# Side-chain replacements in an antibody Fv against acyl carrier protein

The target was acyl carrier protein from Gammaproteobacteria.

Target sequence: MTGIDLNKHHWGCNMDNIDMVNEELASILVNVAELDSDFKITSNKLLKSDLGIDSLKLIDVILSVERTFGKEISEDALARIQTVGELWEEIKNNLQ

Starting heavy (HC) and light (LC) chains, each numbered sequentially: VH: EVQLVQSGAEVKKPGSSVKVSCKASGGSFRLSFISWVRQAPGQGLEWMGGIIPLLGIINYAQKFQGRVTITADESTSTAYMELSSLRSEDTAVYYCARLYIDHGNYTTSWGQGTLVTVSS VL: NFMLTQPHSVSESPGKTVTISCTRSSGSIDRLSLYWYQQRPGSAPTTVIYRGSNRPSGVPDRFSGSIDSSSNSASLTISGLKTEDEADYYCQSSDSILLRWVFGGGTKLTVL

Predicted starting complex, target first:
Amino acid sequence: MTGIDLNKHHWGCNMDNIDMVNEELASILVNVAELDSDFKITSNKLLKSDLGIDSLKLIDVILSVERTFGKEISEDALARIQTVGELWEEIKNNLQ
Amino acid sequence: EVQLVQSGAEVKKPGSSVKVSCKASGGSFRLSFISWVRQAPGQGLEWMGGIIPLLGIINYAQKFQGRVTITADESTSTAYMELSSLRSEDTAVYYCARLYIDHGNYTTSWGQGTLVTVSS
Amino acid sequence: NFMLTQPHSVSESPGKTVTISCTRSSGSIDRLSLYWYQQRPGSAPTTVIYRGSNRPSGVPDRFSGSIDSSSNSASLTISGLKTEDEADYYCQSSDSILLRWVFGGGTKLTVL
Repeated sequence: MTGIDLNKHHWGCNMDNIDMVNEELASILVNVAELDSDFKITSNKLLKSDLGIDSLKLIDVILSVERTFGKEISEDALARIQTVGELWEEIKNNLQ
Repeated sequence: EVQLVQSGAEVKKPGSSVKVSCKASGGSFRLSFISWVRQAPGQGLEWMGGIIPLLGIINYAQKFQGRVTITADESTSTAYMELSSLRSEDTAVYYCARLYIDHGNYTTSWGQGTLVTVSS
Repeated sequence: NFMLTQPHSVSESPGKTVTISCTRSSGSIDRLSLYWYQQRPGSAPTTVIYRGSNRPSGVPDRFSGSIDSSSNSASLTISGLKTEDEADYYCQSSDSILLRWVFGGGTKLTVL
């Protein structure tokens, strides 16, 4: 809930910003999952069923994330992550 | 680049167990798929099981379910395969193989093999 | 569950080209999970093709891999055969959901 400003909803804010994913993470996901360049990555997409990221592809995603963002993602964190948004929150918050 | 060094040859009696180690160097051990493959004399390659340390995933071939235990120790970058209730048919060279994924590049490296001889 | 079927042996003269097939019994063959290994006598296997058609560093470009979806098979092609190519060759594929490996039965290549 933190980081959501109700005033943005009333100001004609671009609702795409709420669904937008960090551009570097989206690029990693499109590349590893071999998706079309016009595939829309949104925070509610499921890594496995929506993006087709199986266990081997997930390893590639995590390696790319760690190299790109300089943060290591733990096994415990990965056990809780199912969506793109959950992965992004982990990248932002937990790798200090 | 990626190197896998296995423990030495062993001679075992039927009914006993063997534990083979596979020490990895180079690349990220936690981001690897470590697979165990055996080869009986004059025979082909037979998959036994594998582990992904990062994900805590362990899978066994159905033939070995209940007799094989695969583990990994990230602090030493070492994987282990233990095969119990040994029989003469388990005489084989046991290999570890590492599938390493780096920026979409999938490479496989192989350990040197560990001969396990089961004789009465 | 599926099987990979290879010919038991193939032979060809130095300088010529040989093709080794690998046919999947059920489900569609998947280039991204398809590997070829070379094993010389007394040695561990080494990878000569990964993900259907890619060569690891140090593998000569006379080794190539391909997929034929219509026959549900993969092929390893070795052109310009050399005597050092005499080895056993294995195809291998995996079920990406279960991470299970399946090996072909192996093909003995003899260079006459």

No experiments were used; all structures and binding outcomes were computational predictions.

## 1. LC position 33

With S to Y at position 33 of the LC, predicted binding improved. The serine, in CDR-L1, had made no stable contact, whereas tyrosine hydrogen-bonded to target D54 and rested against target L56, which HC F33 now also met. Tyrosine probably suited these polar and apolar neighbours by offering both a hydroxyl and a ring. This design became the template, the best sequence so far and the basis for further replacements.

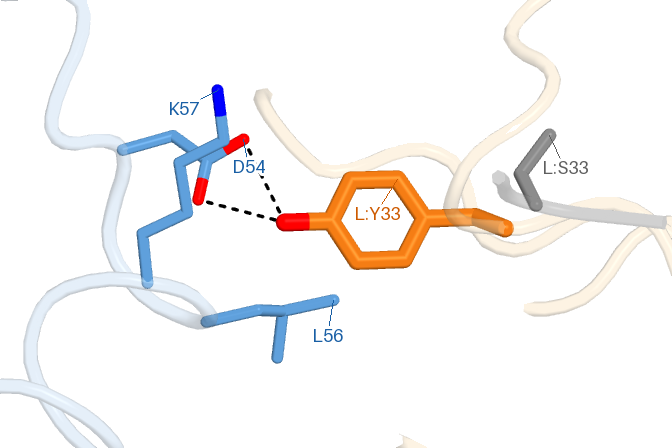
LC S (gray) to Y (orange) at position 33, with target D54, L56 and K57 in blue. Only one of the repeated predictions is pictured each time, with dashes for its possible hydrogen bonds; the text counts only contacts that most of the models share.

## 2. HC position 30

The design carrying R to M at position 30 of the HC was predicted to perform far worse than the template. In CDR-H1, arginine had formed salt bridges with target E66 and E72 and a hydrogen bond to the backbone of target I73. The variant could not be placed reliably, plausibly because neutral methionine could not anchor this acidic patch.

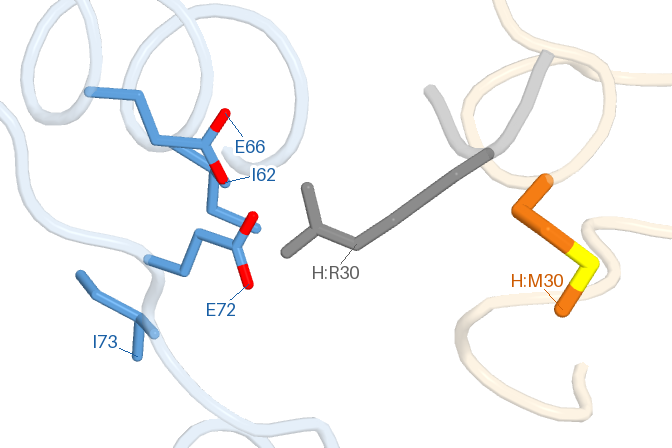
HC R to M at position 30, with target I62, E66, E72 and I73.

## 3. HC position 30 and LC position 96

The binder was altered by R to G at HC position 30 and S to N at LC position 96, and its modelled grip loosened. Glycine gave up the salt bridges, while asparagine in CDR-L3 only grazed target D54, to which serine had hydrogen-bonded. HC L54 also lost target I62 and L78. Either replacement could have been responsible.

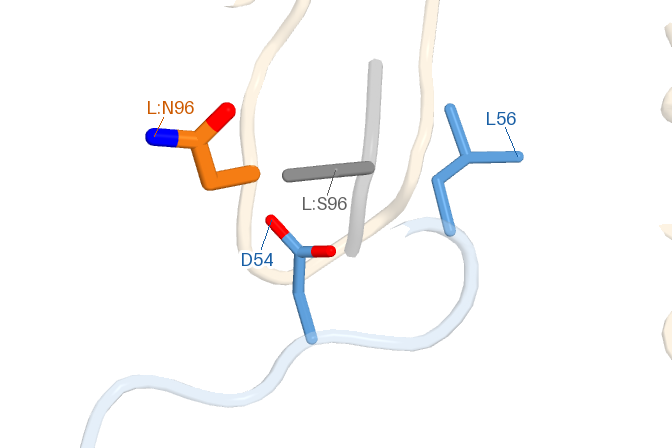
LC S to N at position 96, with target D54 and L56.

## 4. HC position 31

The sequence containing L to F at position 31 of the HC was predicted to bind far more tightly. In the template, this CDR-H1 leucine lay against target I59 and L63; phenylalanine kept both and also reached target I62. The larger ring probably filled this hydrophobic helical surface more completely. This design became the template.

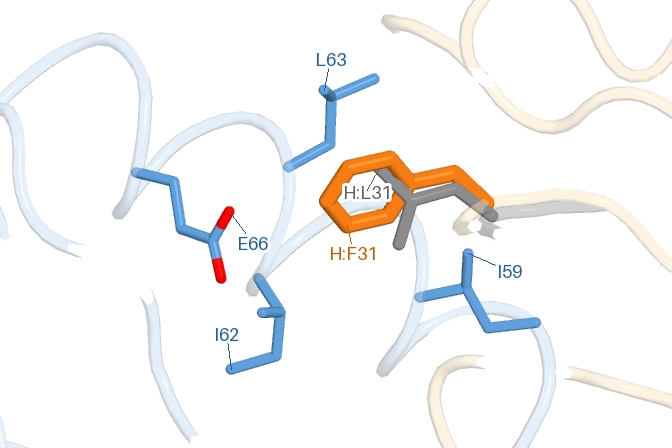
HC L to F at position 31, with target I59, I62, L63 and E66.

## 5. LC position 99

With L to K at position 99 of the LC, computed binding became much worse. The CDR-L3 leucine had covered target S55 and L56, and no dependable arrangement of the complex emerged with lysine. Burying a charge beside the target's leucine was probably costly.

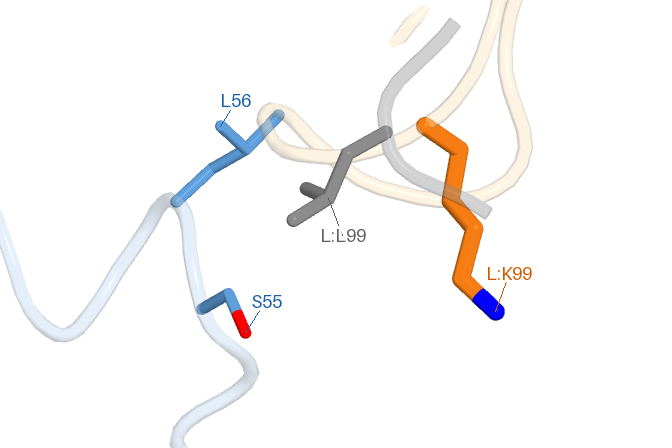
LC L to K at position 99, overlaid on the template's pose, with target S55 and L56.

## 6. LC position 33

The design with Y to R at position 33 of the LC fell far below the template in the predictions. Arginine formed a salt bridge with target D54 but lacked tyrosine's packing against target D54 and L56, and LC S96 lost its hydrogen bond to that aspartate. Although HC L99 and Y106 replaced HC F33 against target L56, charge pairing appeared a poor substitute for the ring.

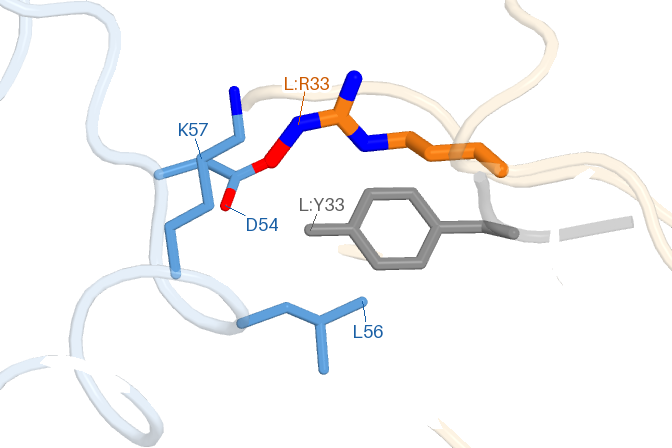
LC Y to R at position 33, with target D54, L56 and K57.

## 7. HC position 54 and LC position 94

The binder received L to I at HC position 54 and S to R at LC position 94. Its predicted hold weakened greatly. In CDR-H2, isoleucine retained target I59 and L78 but lost I62. In CDR-L3, arginine pressed against target L56, while LC S96 lost its contacts with target D54 and L56. Altered branching, a bulky charge near an apolar residue, or both may have done the damage.

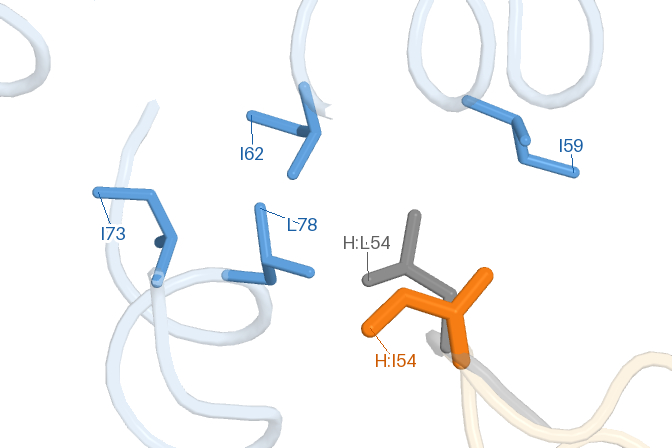
HC L to I at position 54, with target I59, I62, I73 and L78.

## 8. HC position 106 and LC position 32

The sequence containing Y to V at HC position 106 and L to T at LC position 32 was expected to bind more loosely. The CDR-H3 tyrosine had hydrogen-bonded to target D60, and the CDR-L1 leucine had brushed target K57. Neither smaller residue kept a steady contact, and LC S96 again lost its bond to target D54. The missing hydrogen bonds may have outweighed new packing by HC L55 and Y100.

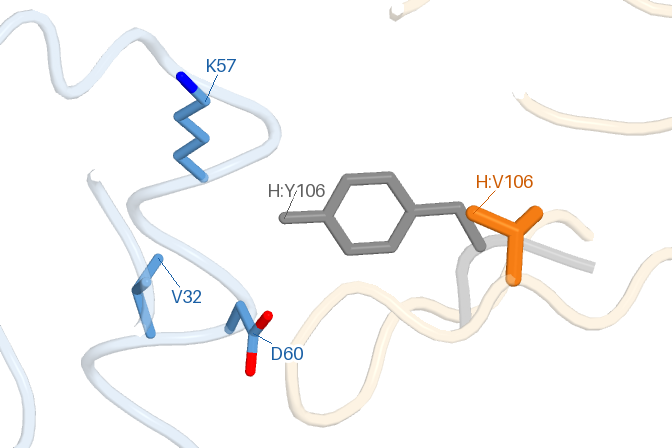
HC Y to V at position 106, with target V32, K57 and D60.

## 9. HC position 102 and LC position 96

For D to F at HC position 102 together with S to L at LC position 96, predicted binding deteriorated sharply. The CDR-H3 aspartate had paired with target R67 and touched target L63, while the serine had hydrogen-bonded to target D54. The new complex was too uncertain to interpret, but neither hydrophobic replacement could have supplied those polar interactions.

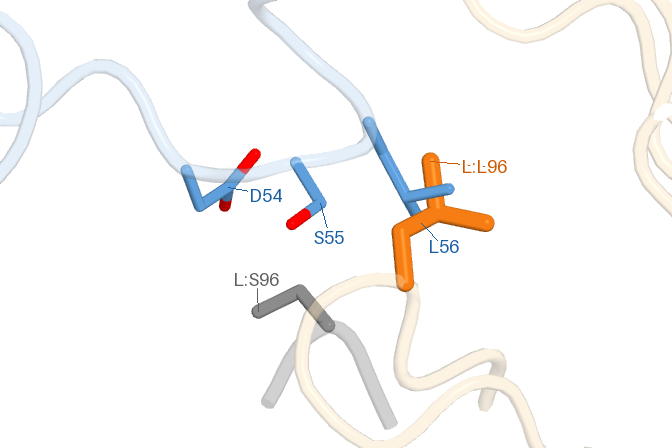
LC S to L at position 96, overlaid on the template's pose, with target D54, S55 and L56.

## 10. LC position 33

The design bearing Y to T at position 33 of the LC was computed to perform far worse than the template. Threonine held neither target D54 nor L56. Like the original serine, it offered a hydroxyl but apparently lacked the reach to use it.

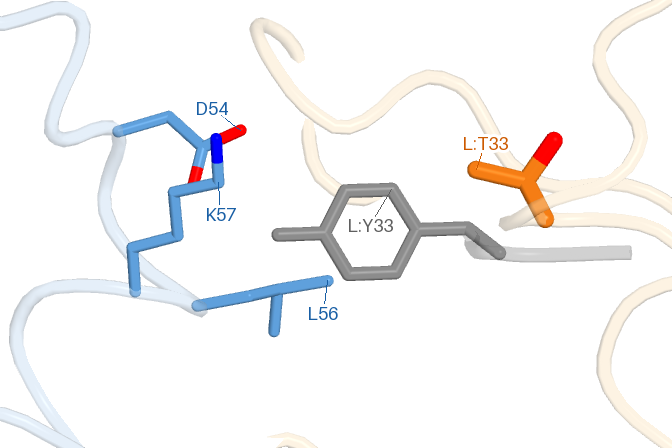
LC Y to T at position 33, with target D54, L56 and K57.

## 11. HC position 104 and LC position 33

The binder was altered by G to F at HC position 104 and Y to T at LC position 33, and its modelled grip loosened greatly. The tyrosine's contacts disappeared, as did the CDR-H3 glycine's backbone hydrogen bond to target D60. HC D102 also came close to that similarly charged residue. Because threonine alone had been very damaging, the phenylalanine's share remained unclear.

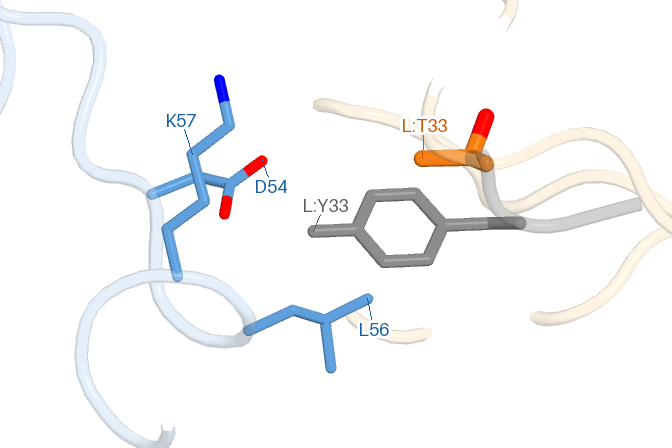
LC Y to T at position 33, beside target D54, L56 and K57.

## 12. HC position 99

The sequence containing L to A at position 99 of the HC was predicted to bind about as tightly as the template, which was retained. Neither CDR-H3 residue touched the target consistently, which probably explained the tolerance. HC Y106 lost its contacts with target D60 without evident cost, suggesting that these were not essential.

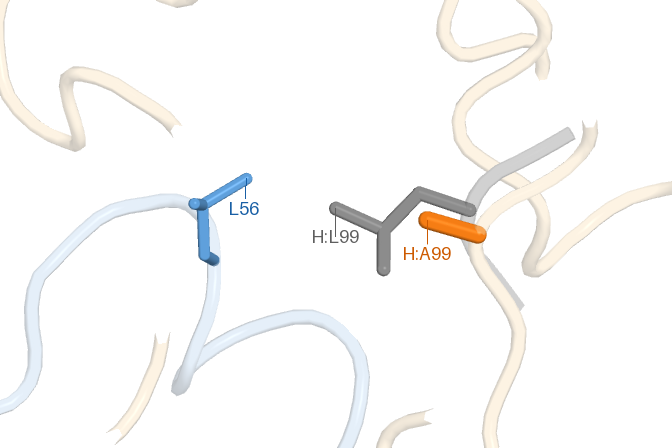
HC L to A at position 99, with target L56.

## 13. LC positions 94 and 99

With S to I at position 94 and L to V at position 99 of the LC, predicted binding improved. Isoleucine settled against target L56, which serine had only skimmed, while valine withdrew from it and scarcely met target S55. HC Y106 gained target L56, and HC L55 gained target L58 and L78. Redistributed hydrophobic packing probably helped, although neither replacement could be credited alone. Both entered the template.

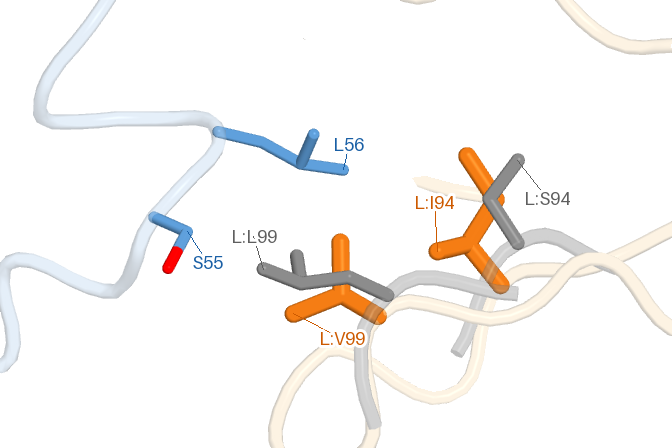
LC S to I at position 94 and L to V at position 99, with target S55 and L56.

## 14. HC positions 31 and 56

The design combining F to V at position 31 and G to F at position 56 of the HC was predicted to fare far worse than the template. Valine kept target I59 and L63 but missed I62, and HC L54 lost target I59. The new CDR-H2 phenylalanine lay against target E75. Reduced hydrophobic coverage and a ring beside a carboxylate were both plausible causes.

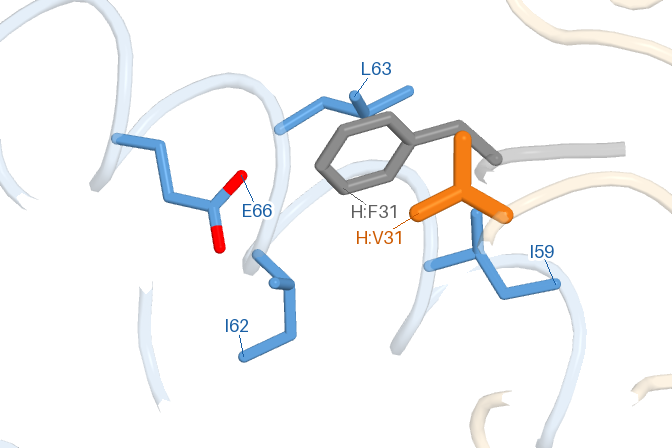
HC F to V at position 31, with target I59, I62, L63 and E66.

## 15. HC position 31

The binder was altered by F to L at position 31 of the HC, and its computed grip loosened. Leucine touched the same target residues, I59, I62 and L63, and hydrogen bonds elsewhere were both gained and lost, so contacts alone did not explain the decline. The ring presumably fitted the same surface more fully.

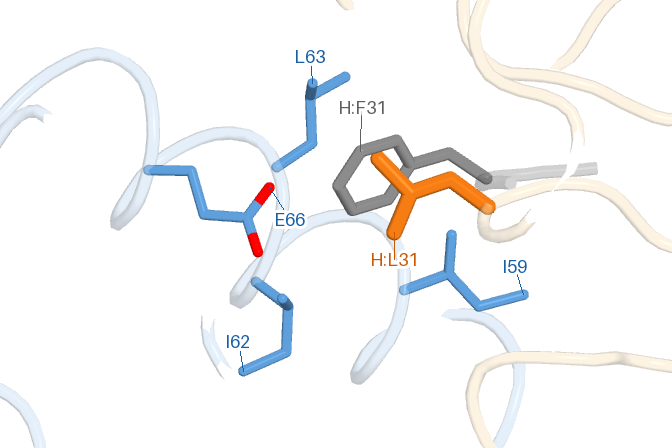
HC F to L at position 31, with target I59, I62, L63 and E66.

## The final design and the target's preferences

Design 13 was the best overall, with a confidently modelled interface and far better predicted binding than the start. It differed from the start by HC F31 and LC Y33, I94 and V99.

Final sequence: VH: EVQLVQSGAEVKKPGSSVKVSCKASGGSFRFSFISWVRQAPGQGLEWMGGIIPLLGIINYAQKFQGRVTITADESTSTAYMELSSLRSEDTAVYYCARLYIDHGNYTTSWGQGTLVTVSS VL: NFMLTQPHSVSESPGKTVTISCTRSSGSIDRLYLYWYQQRPGSAPTTVIYRGSNRPSGVPDRFSGSIDSSSNSASLTISGLKTEDEADYYCQSIDSILVRWVFGGGTKLTVL

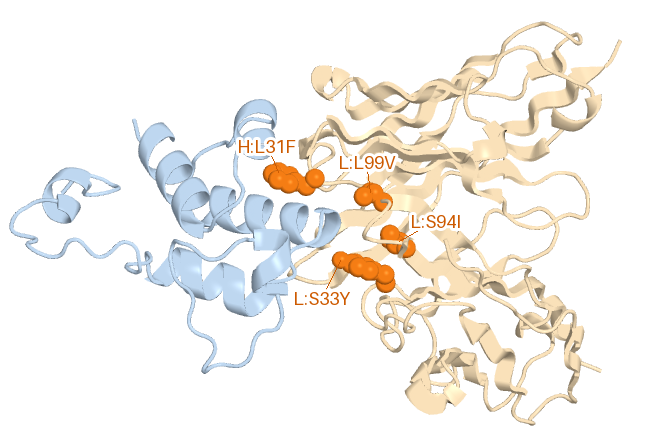
The final complex, with the target pale blue, the binder pale orange and side chains differing from the start as orange spheres.

The predictions favored hydrophobic coverage of the target's helical surface. Phenylalanine at HC position 31 served target I59, I62 and L63 better than leucine, while HC I52, L54, L55 and I101 together extended the coverage to target L58 and L78. Target L56 was surrounded by HC F33 and Y106 and LC Y33 and I94, the last favored jointly with LC V99. At LC position 33, tyrosine outperformed serine, threonine and arginine, probably because it engaged both target D54 and L56.

Around this core, the favored design matched acidic residues with positive charges or hydroxyls: HC R30 with target E66 and E72, LC R31 and R51 with target E34, and LC S96 with target D54. The predictions argued against removing HC R30, giving up the rings at HC position 31 or LC position 33, and placing lysine at LC position 99. Paired replacements suggested, less firmly, avoiding arginine at LC position 94 and retaining LC S96 and HC L54, G56, D102 and Y106.